# Editing an antibody Fv against a Gadus barrier-to-autointegration factor-like protein

Target sequence: MATTTKKHADLVSEPLGRKRSDALPGIGNVLGERLVTNGFEKASMVVGQYMVLGKDEVRFNRWLHDTSGANNKQQYDCHKAIKEWTDSYM

Starting Fv: VH: EVQLVQSGAEVKKPGSSVKVSCKASGGTFRKYLYSWVRQAPGQGLEWMGAILLILDITNYAQKFQGRVTITADESTSTAYMELSSLRSEDTAVYYCARSKDFGSPLDYWGQGTLVTVSS VL: NFMLTQPHSVSESPGKTVTISCTRSSGEIDGRHLQWYQQRPGSAPTTVIYEGNKRPSGVPDRFSGSIDSSSNSASLTISGLKTEDEADYYCQSIDTTPQRRIFGGGTKLTVL

This is the structural model for those sequences.
């Protein structure tokens, strides 16, 4: 709880910079390493994938599950933060 | 009006490097993806890599990994591509092109820069 | 990592219809990231189809695109061929790991 809430607040309050993928809400060490293995080591790259998928929640969540193994809660937390960030900064 | 203006043609020796510039106008430079695409004489289009400043993304085609460096200077709205360890097969027209992201079409292209690698 | 395979050349007479194929070697073809470009000699490419079947403003409606999931391919169809359609045509899609663009090999269209 506190870790996901803190990750969300930290992410949406500033530019992404060099943040790692496990800085994304819902993405811990295990999911983060899977993202790294698939070429998504930085949070910005995961946001880039969201953009490539047309900012489509369903398609993004499916990709996140297939690429990292994220469950429904992790998908929701990650997508919500990325959407909020892109609405603010893009 | 969106316009991409590239630096002029270059003649290089094998083993040297070349750095091509692409000055953009129209829109907010940091929000757009700038790709580099080359085309050897009589051959097809070959994507080399791209930069998107707002997401701090720089991606390269595997073929060019280790030899290509793509950078950008937001203050001058200019993207750069540097290709090192040049060989004769690197003789090509080098284009810069702009898109909204990786999944969107490359809707704006520079005029191309001919790089000739000869001894 | 995948390839997009196009025929090297196609030809057809003015007024007729031509179809250029673009076959993806592995992974499912996704029209949402599938573009077609036209390149005339000495010029930079221009977009004629995006998102598999959509036309940019200014592109005539005789240009159309389609996706065939069963053959894992995209097609560019040009009806009512005109001599000005003589050009090279490239399909392009993306690789997602990491995000990269992949062009097909290109097809030379000759209008006889």
């Amino acid at each position: 709880m506190a870790t996901t809430t803190k990750k969300h607040a930290d992410l949406v309050s500033e530019p992404l910079g060099r943040k790692r993928s496990d800085a994304l809400p819902g993405i811990g060490n295990v999911l983060g390493e899977r993202l790294v293995t698939n070429g998504f080591e930085k949070a910005s790259m995961v946001v880039g994938q969201y953009m490539v998928l047309g900012k489509d929640e369903v398609r993004f969540n499916r990709w996140l599950h297939d690429t990292s193994g994220a469950n429904n809660k992790q998908q929701y937390d990650c997508h919500k933060a990325i959407k909020e960030w892109t609405d603010s900064y893009m | 009006e969106v316009q991409l203006v590239q630096s002029g043609a270059e003649v290089k020796k094998p083993g040297s490097s070349v750095k091509v510039s692409c000055k953009a106008s129209g829109g907010t430079f940091r929000k757009y993806l700038y790709s580099w695409v080359r085309q050897a004489p009589g051959q097809g289009l070959e994507w080399m890599g791209a930069i998107l400043l707002i997401l701090d993304i720089t991606n390269y085609a595997q073929k060019f990994q280790g030899r290509v460096t793509i950078t950008a200077d937001e203050s001058t709205s200019t993207a750069y591509m540097e290709l090192s360890s040049l060989r004769s097969e690197d003789t090509a027209v080098y284009y810069c092109a702009r898109s909204k992201d990786f999944g969107s079409p490359l809707d704006y292209w520079g005029q191309g820069t001919l790089v000739t690698v000869s001894s | 990592n995948f390839m997009l395979t196009q025929p090297h050349s196609v030809s057809e007479s003015p007024g007729k219809t031509v179809t250029i194929s673009c076959t993806r070697s592995s992974g499912e073809i996704d029209g949402r990231h599938l573009q077609w470009y036209q390149q005339r000699p000495g010029s930079a490419p221009t977009t004629v189809i995006y998102e598999g079947n959509k036309r940019p403003s200014g592109v005539p409606d005789r240009f159309s695109g389609s996706i065939d999931s069963s053959s894992n391919s995209a097609s560019l169809t040009i009806s009512g061929l005109k001599t000005e359609d003589e050009a090279d045509y490239y399909c392009q899609s993306i690789d997602t790991t990491p995000q990269r663009r992949i062009f097909g090999g290109g097809t030379k269209l000759t209008v006889l």

The site centers on a largely helical stretch of the target, from Lys42 to Arg59. Initially, the heavy chain (HC) meets target Lys42, Ser44, Val47, Val52, Trp85 and Met90, while the light chain (LC) meets Gln49, Val52, Asp56 and Arg59.

Binder residues always carry HC or LC, and all others belong to the target. Numbering is sequential along each chain. Every structure and outcome here is computed, and none has been tested experimentally.

## LC H33Q

Q: How does glutamine fare at this CDR-L1 position?

A: It is predicted to be neutral and is not kept. Glutamine preserves histidine's hydrogen bond to the Val52 backbone but loses the packing against that residue, suggesting this packing contributes little.

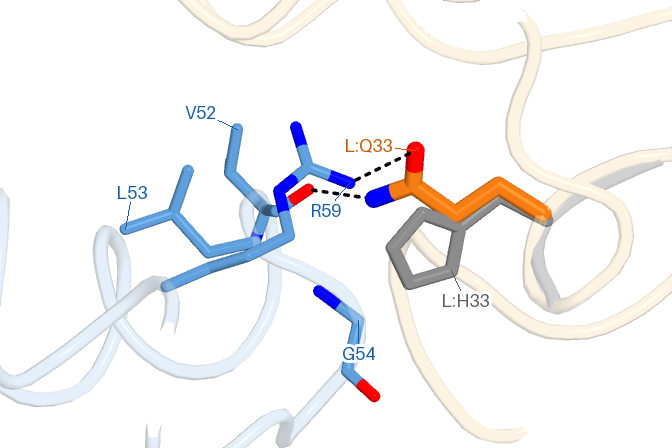
LC H33Q is shown with the old side chain gray, the new one orange, and target Val52, Leu53, Gly54 and Arg59 blue. Dashes in these pictures mark polar contacts in a single prediction; some don't hold up in repeat predictions, and the text doesn't count them.

## LC T97Y

Q: What does tyrosine do here in CDR-L3?

A: The candidate ranks about level with the current lead, which stays. Threonine only grazes Asn38 and Phe40, whereas tyrosine lies against Gly39 and Phe40 and hydrogen-bonds to the Gly39 backbone. The added contacts bring no evident gain.

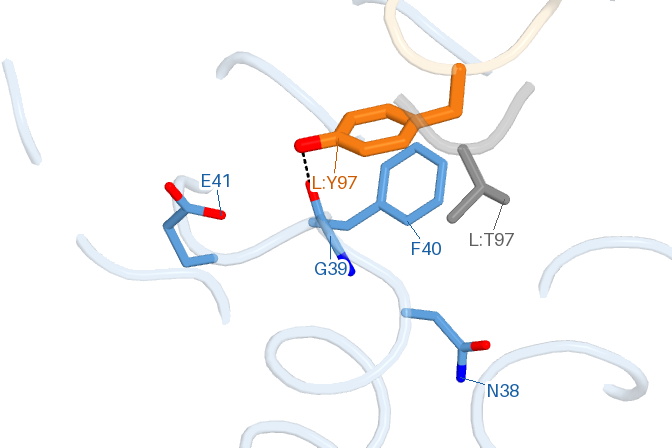
LC T97Y is shown beside target Asn38, Gly39 and Phe40.

## HC L55H + LC T97H

Q: What follows from placing histidines in CDR-H2 and CDR-L3?

A: The pair ranks far lower, with no reliable pose. HC Leu55 normally nestles against Val47, Trp85 and Met90 and makes a backbone hydrogen bond to Ser44. Polar histidine may suit that greasy patch poorly, though the LC edit could contribute.

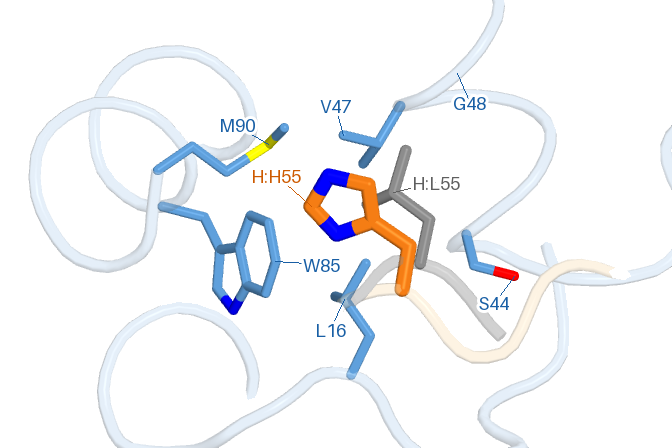
HC L55H is overlaid on the earlier pose near target Ser44, Val47, Trp85 and Met90.

## HC D56N

Q: What happens when this CDR-H2 acid becomes an amide?

A: The edit is predicted to diminish binding, and the pose becomes uncertain. HC Asp56 forms a salt bridge and a backbone hydrogen bond with Lys42. Asparagine is similar in size but neutral, so the charge probably matters.

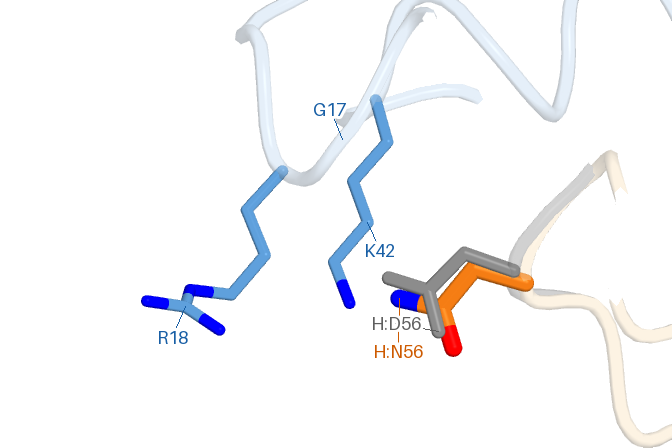
HC D56N is shown with target Gly17, Arg18 and Lys42.

## HC L55Y + LC Q99G

Q: How do tyrosine in CDR-H2 and glycine in CDR-L3 compare with the current lead?

A: They underperform badly in silico, leaving the placement unresolved. Tyrosine may crowd the patch that HC Leu55 occupies, while glycine removes the side chain that hydrogen-bonds to Gln49 and touches Val52. Either could be responsible.

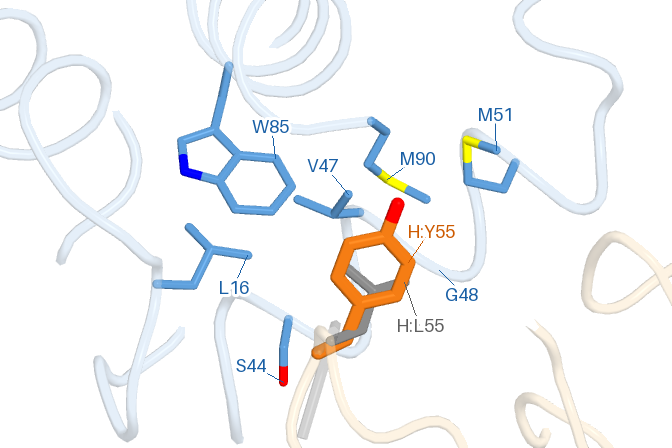
HC L55Y is overlaid on the earlier pose near target Val47, Met51, Trp85 and Met90.

## HC D56N + HC G103M

Q: What if the asparagine edit comes with methionine in CDR-H3?

A: The combination is computed to be unfavorable. HC Gly103 only brushes Val52, and without a dependable pose the methionine's contacts are unknown. It apparently cannot offset losing the charge opposite Lys42.

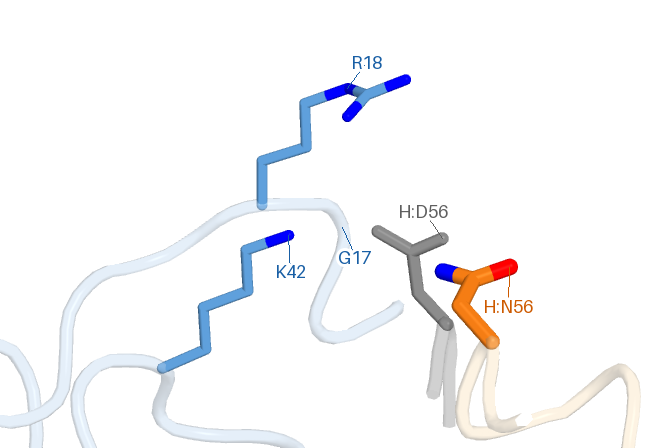
HC D56N appears beside target Gly17, Arg18 and Lys42.

## LC R32F + LC T96W

Q: How do these aromatics in CDR-L1 and CDR-L3 fare?

A: They are predicted to be strongly deleterious, and no trustworthy pose emerges. Phenylalanine cannot keep the salt bridge from LC Arg32 to target Asp56. Tryptophan may be too large where LC Thr96 skims Phe40 and Gln49, but the effects cannot be separated.

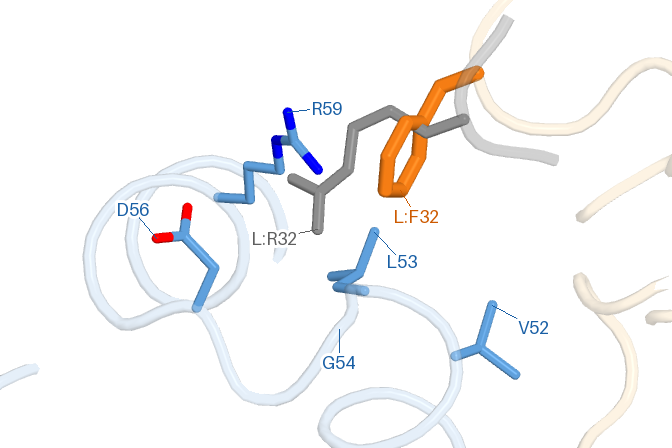
LC R32F is shown with target Leu53, Gly54, Asp56 and Arg59.

## HC L55Q + HC D56W

Q: What comes of glutamine and tryptophan side by side in CDR-H2?

A: The candidate ranks far below the current lead. Its geometry is uncertain, but it plausibly suffers from both a polar group facing Val47 and Trp85 and the missing salt bridge to Lys42.

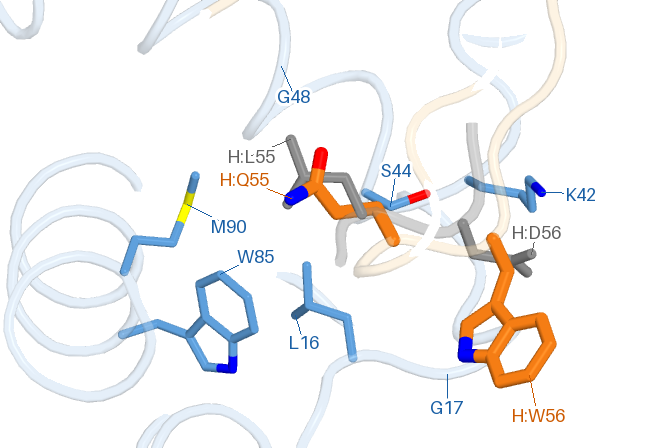
HC L55Q + HC D56W is overlaid on the earlier pose near target Lys42, Ser44, Trp85 and Met90.

## LC Q99W

Q: What is the effect of tryptophan at this CDR-L3 position?

A: It is predicted to boost binding, and the candidate becomes the current lead. Glutamine's hydrogen bond to Gln49 goes, while contact with Val52 remains. Elsewhere, HC Leu55 gains packing against Ser44, and HC Phe102 against Met51, so the large ring may help seat the whole interface.

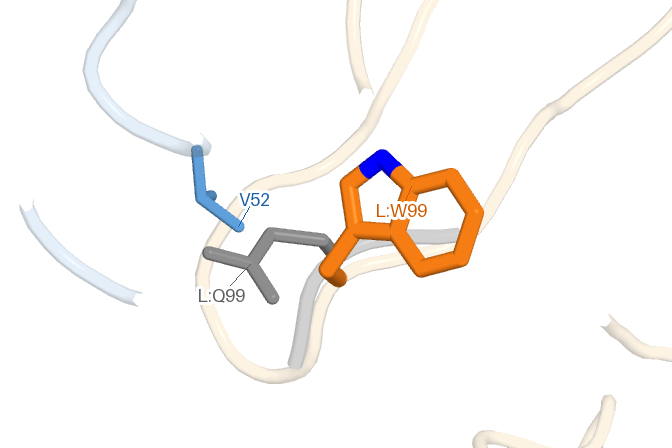
LC Q99W is shown at target Val52, with the old binder overlaid on the new pose.

## HC I54F + HC D56E

Q: How does enlarging both of these CDR-H2 residues turn out?

A: The pair underperforms in silico. Phenylalanine adds Trp85 and Tyr89 to isoleucine's Met90 contact, but glutamate loses the Lys42 salt bridge. That loss may outweigh the extra packing.

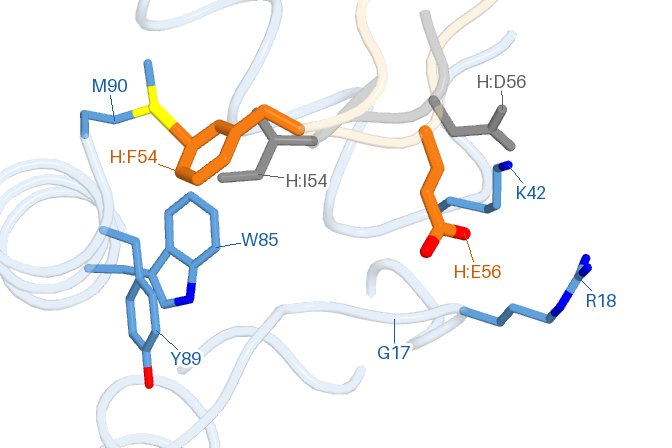
HC I54F + HC D56E is shown with target Lys42, Trp85, Tyr89 and Met90.

## LC R32G + LC T96Q

Q: What do glycine in CDR-L1 and glutamine in CDR-L3 do together?

A: They are computed to be unfavorable. Glycine gives up arginine's contacts with target Asp56 and Arg59 and makes no lasting replacement. LC Thr96 by now rests against Val52 and Leu53, whereas glutamine keeps only Val52. Both losses may count.

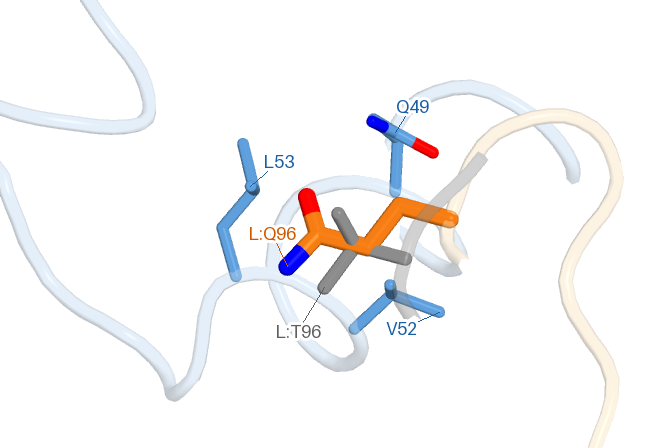
LC T96Q is shown beside target Gln49, Val52 and Leu53.

## HC F102L + LC P98T

Q: Where does a candidate with leucine in CDR-H3 and threonine in CDR-L3 rank?

A: It ranks higher, and both edits carry forward. Leucine retains phenylalanine's Met51 and Val52 contacts and also reaches Gly48. HC Leu55 and HC Asp101 now meet Met51, and HC Ile54 meets Tyr89. The smaller side chain may allow a closer fit. Neither LC Pro98 nor its replacement holds a steady contact, though an effect on loop shape is possible.

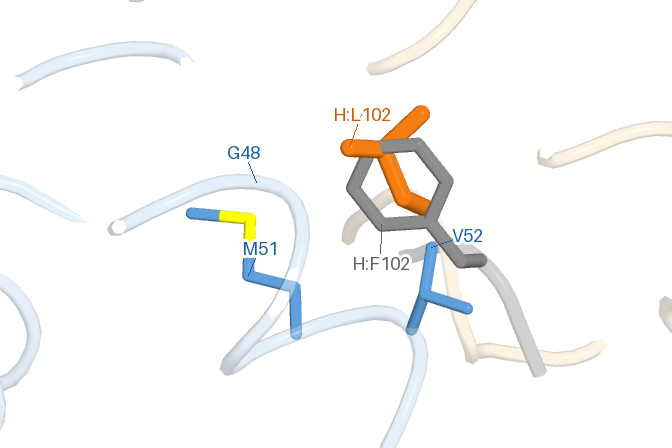
HC F102L is shown with target Gly48, Met51 and Val52.

## HC L55V + HC D56E

Q: What results from shortening one CDR-H2 side chain and lengthening its neighbor?

A: The edits are predicted to diminish binding sharply. Glutamate keeps the Lys42 salt bridge this time. Valine touches Val47, Gly48 and Met51 but loses Trp85 and the Ser44 hydrogen bond, and HC Leu102 slips off Gly48 and Met51. This points toward valine without isolating it.

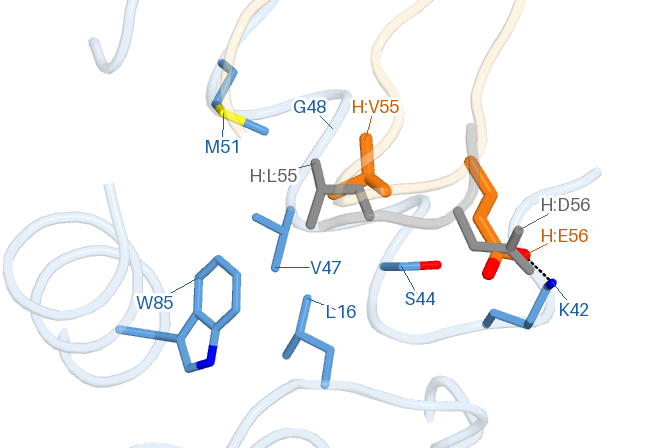
HC L55V + HC D56E is shown with target Lys42, Ser44, Val47, Met51 and Trp85.

## HC L52F + LC R32V

Q: How do phenylalanine in CDR-H2 and valine in CDR-L1 fare?

A: The candidate outperforms the current lead in silico and replaces it. HC Leu52 scarcely reaches Met51, whereas phenylalanine presses against Met51 and Met90, whose sulfur-bearing side chains suit aromatic rings. Valine forfeits the salt bridge to target Asp56, but removes a positive charge near Arg59 and lies against Leu53, Gly54 and Arg59. HC Ile54 loses Tyr89. Either edit could drive the gain.

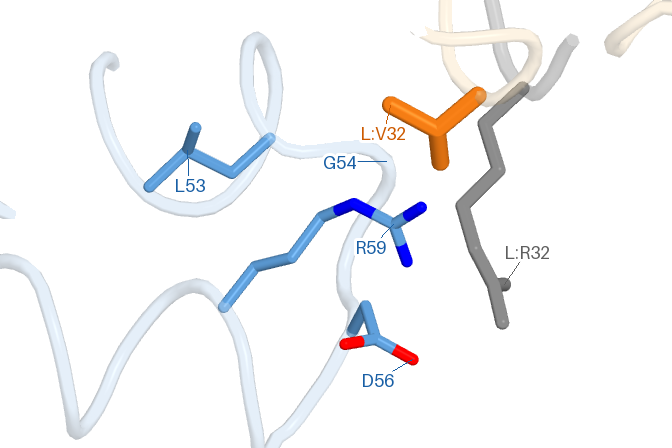
LC R32V is shown beside target Leu53, Gly54, Asp56 and Arg59.

## HC L55I + LC I94L

Q: What happens when leucine and isoleucine are exchanged in CDR-H2 and CDR-L3?

A: The exchange is predicted to be deleterious. HC Ile55 keeps the Ser44 hydrogen bond but loses packing against Ser44 and Val47, perhaps because it branches nearer the backbone. LC Leu94 packs more fully against Val52, and LC His33 gains hydrogen bonds to the Met51 and Val52 backbone. However, LC Val32 and LC Thr96 both lose Leu53, and the latter also loses its backbone hydrogen bond to Gln49.

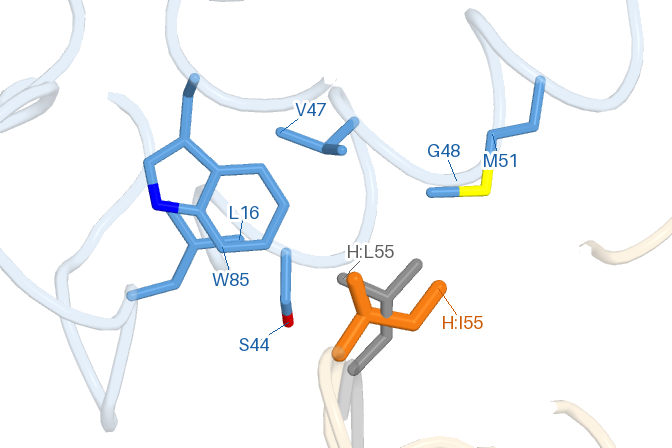
HC L55I is shown with target Ser44, Val47, Met51 and Trp85.

## The final design and what the target favors

The best design combines HC L52F + HC F102L + LC R32V + LC P98T + LC Q99W. It ranks far higher than the start, and its interface is predicted with confidence.

Final Fv: VH: EVQLVQSGAEVKKPGSSVKVSCKASGGTFRKYLYSWVRQAPGQGLEWMGAIFLILDITNYAQKFQGRVTITADESTSTAYMELSSLRSEDTAVYYCARSKDLGSPLDYWGQGTLVTVSS VL: NFMLTQPHSVSESPGKTVTISCTRSSGEIDGVHLQWYQQRPGSAPTTVIYEGNKRPSGVPDRFSGSIDSSSNSASLTISGLKTEDEADYYCQSIDTTTWRRIFGGGTKLTVL

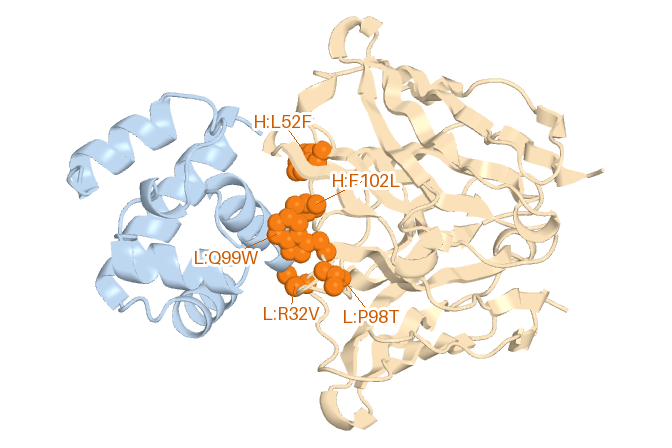
The final complex is shown with the target pale blue, the binder pale orange and the changed side chains as orange spheres.

The predictions favor closely fitted hydrophobic side chains around target Met51 and Val52. HC Leu102 covers both, LC Trp99 spans Met45, Gly48, Gln49 and Val52, and compact LC Val32 and LC Thr96 meet Leu53. In CDR-H2, HC Phe52, HC Ile54 and HC Leu55 together cover Val47, Met51, Trp85 and Met90.

Polar contacts complete the modelled interface. HC Asp56 pairs with Lys42, HC Asp101 with Lys55 and LC Asp30 with Arg59, although the latter two acids go untested. HC Leu55 hydrogen-bonds to Ser44, and in the final pose both LC Thr96 and LC Trp99 hydrogen-bond to Gln49.

The predictions disfavor neutralizing HC Asp56. They also argue against replacing HC Leu55 or enlarging LC Thr96: every such candidate ranks lower, though each carries a second edit. Extra contact near Gly39 and Phe40 brings no predicted benefit, so fit over the central helix appears to matter more than a wider footprint.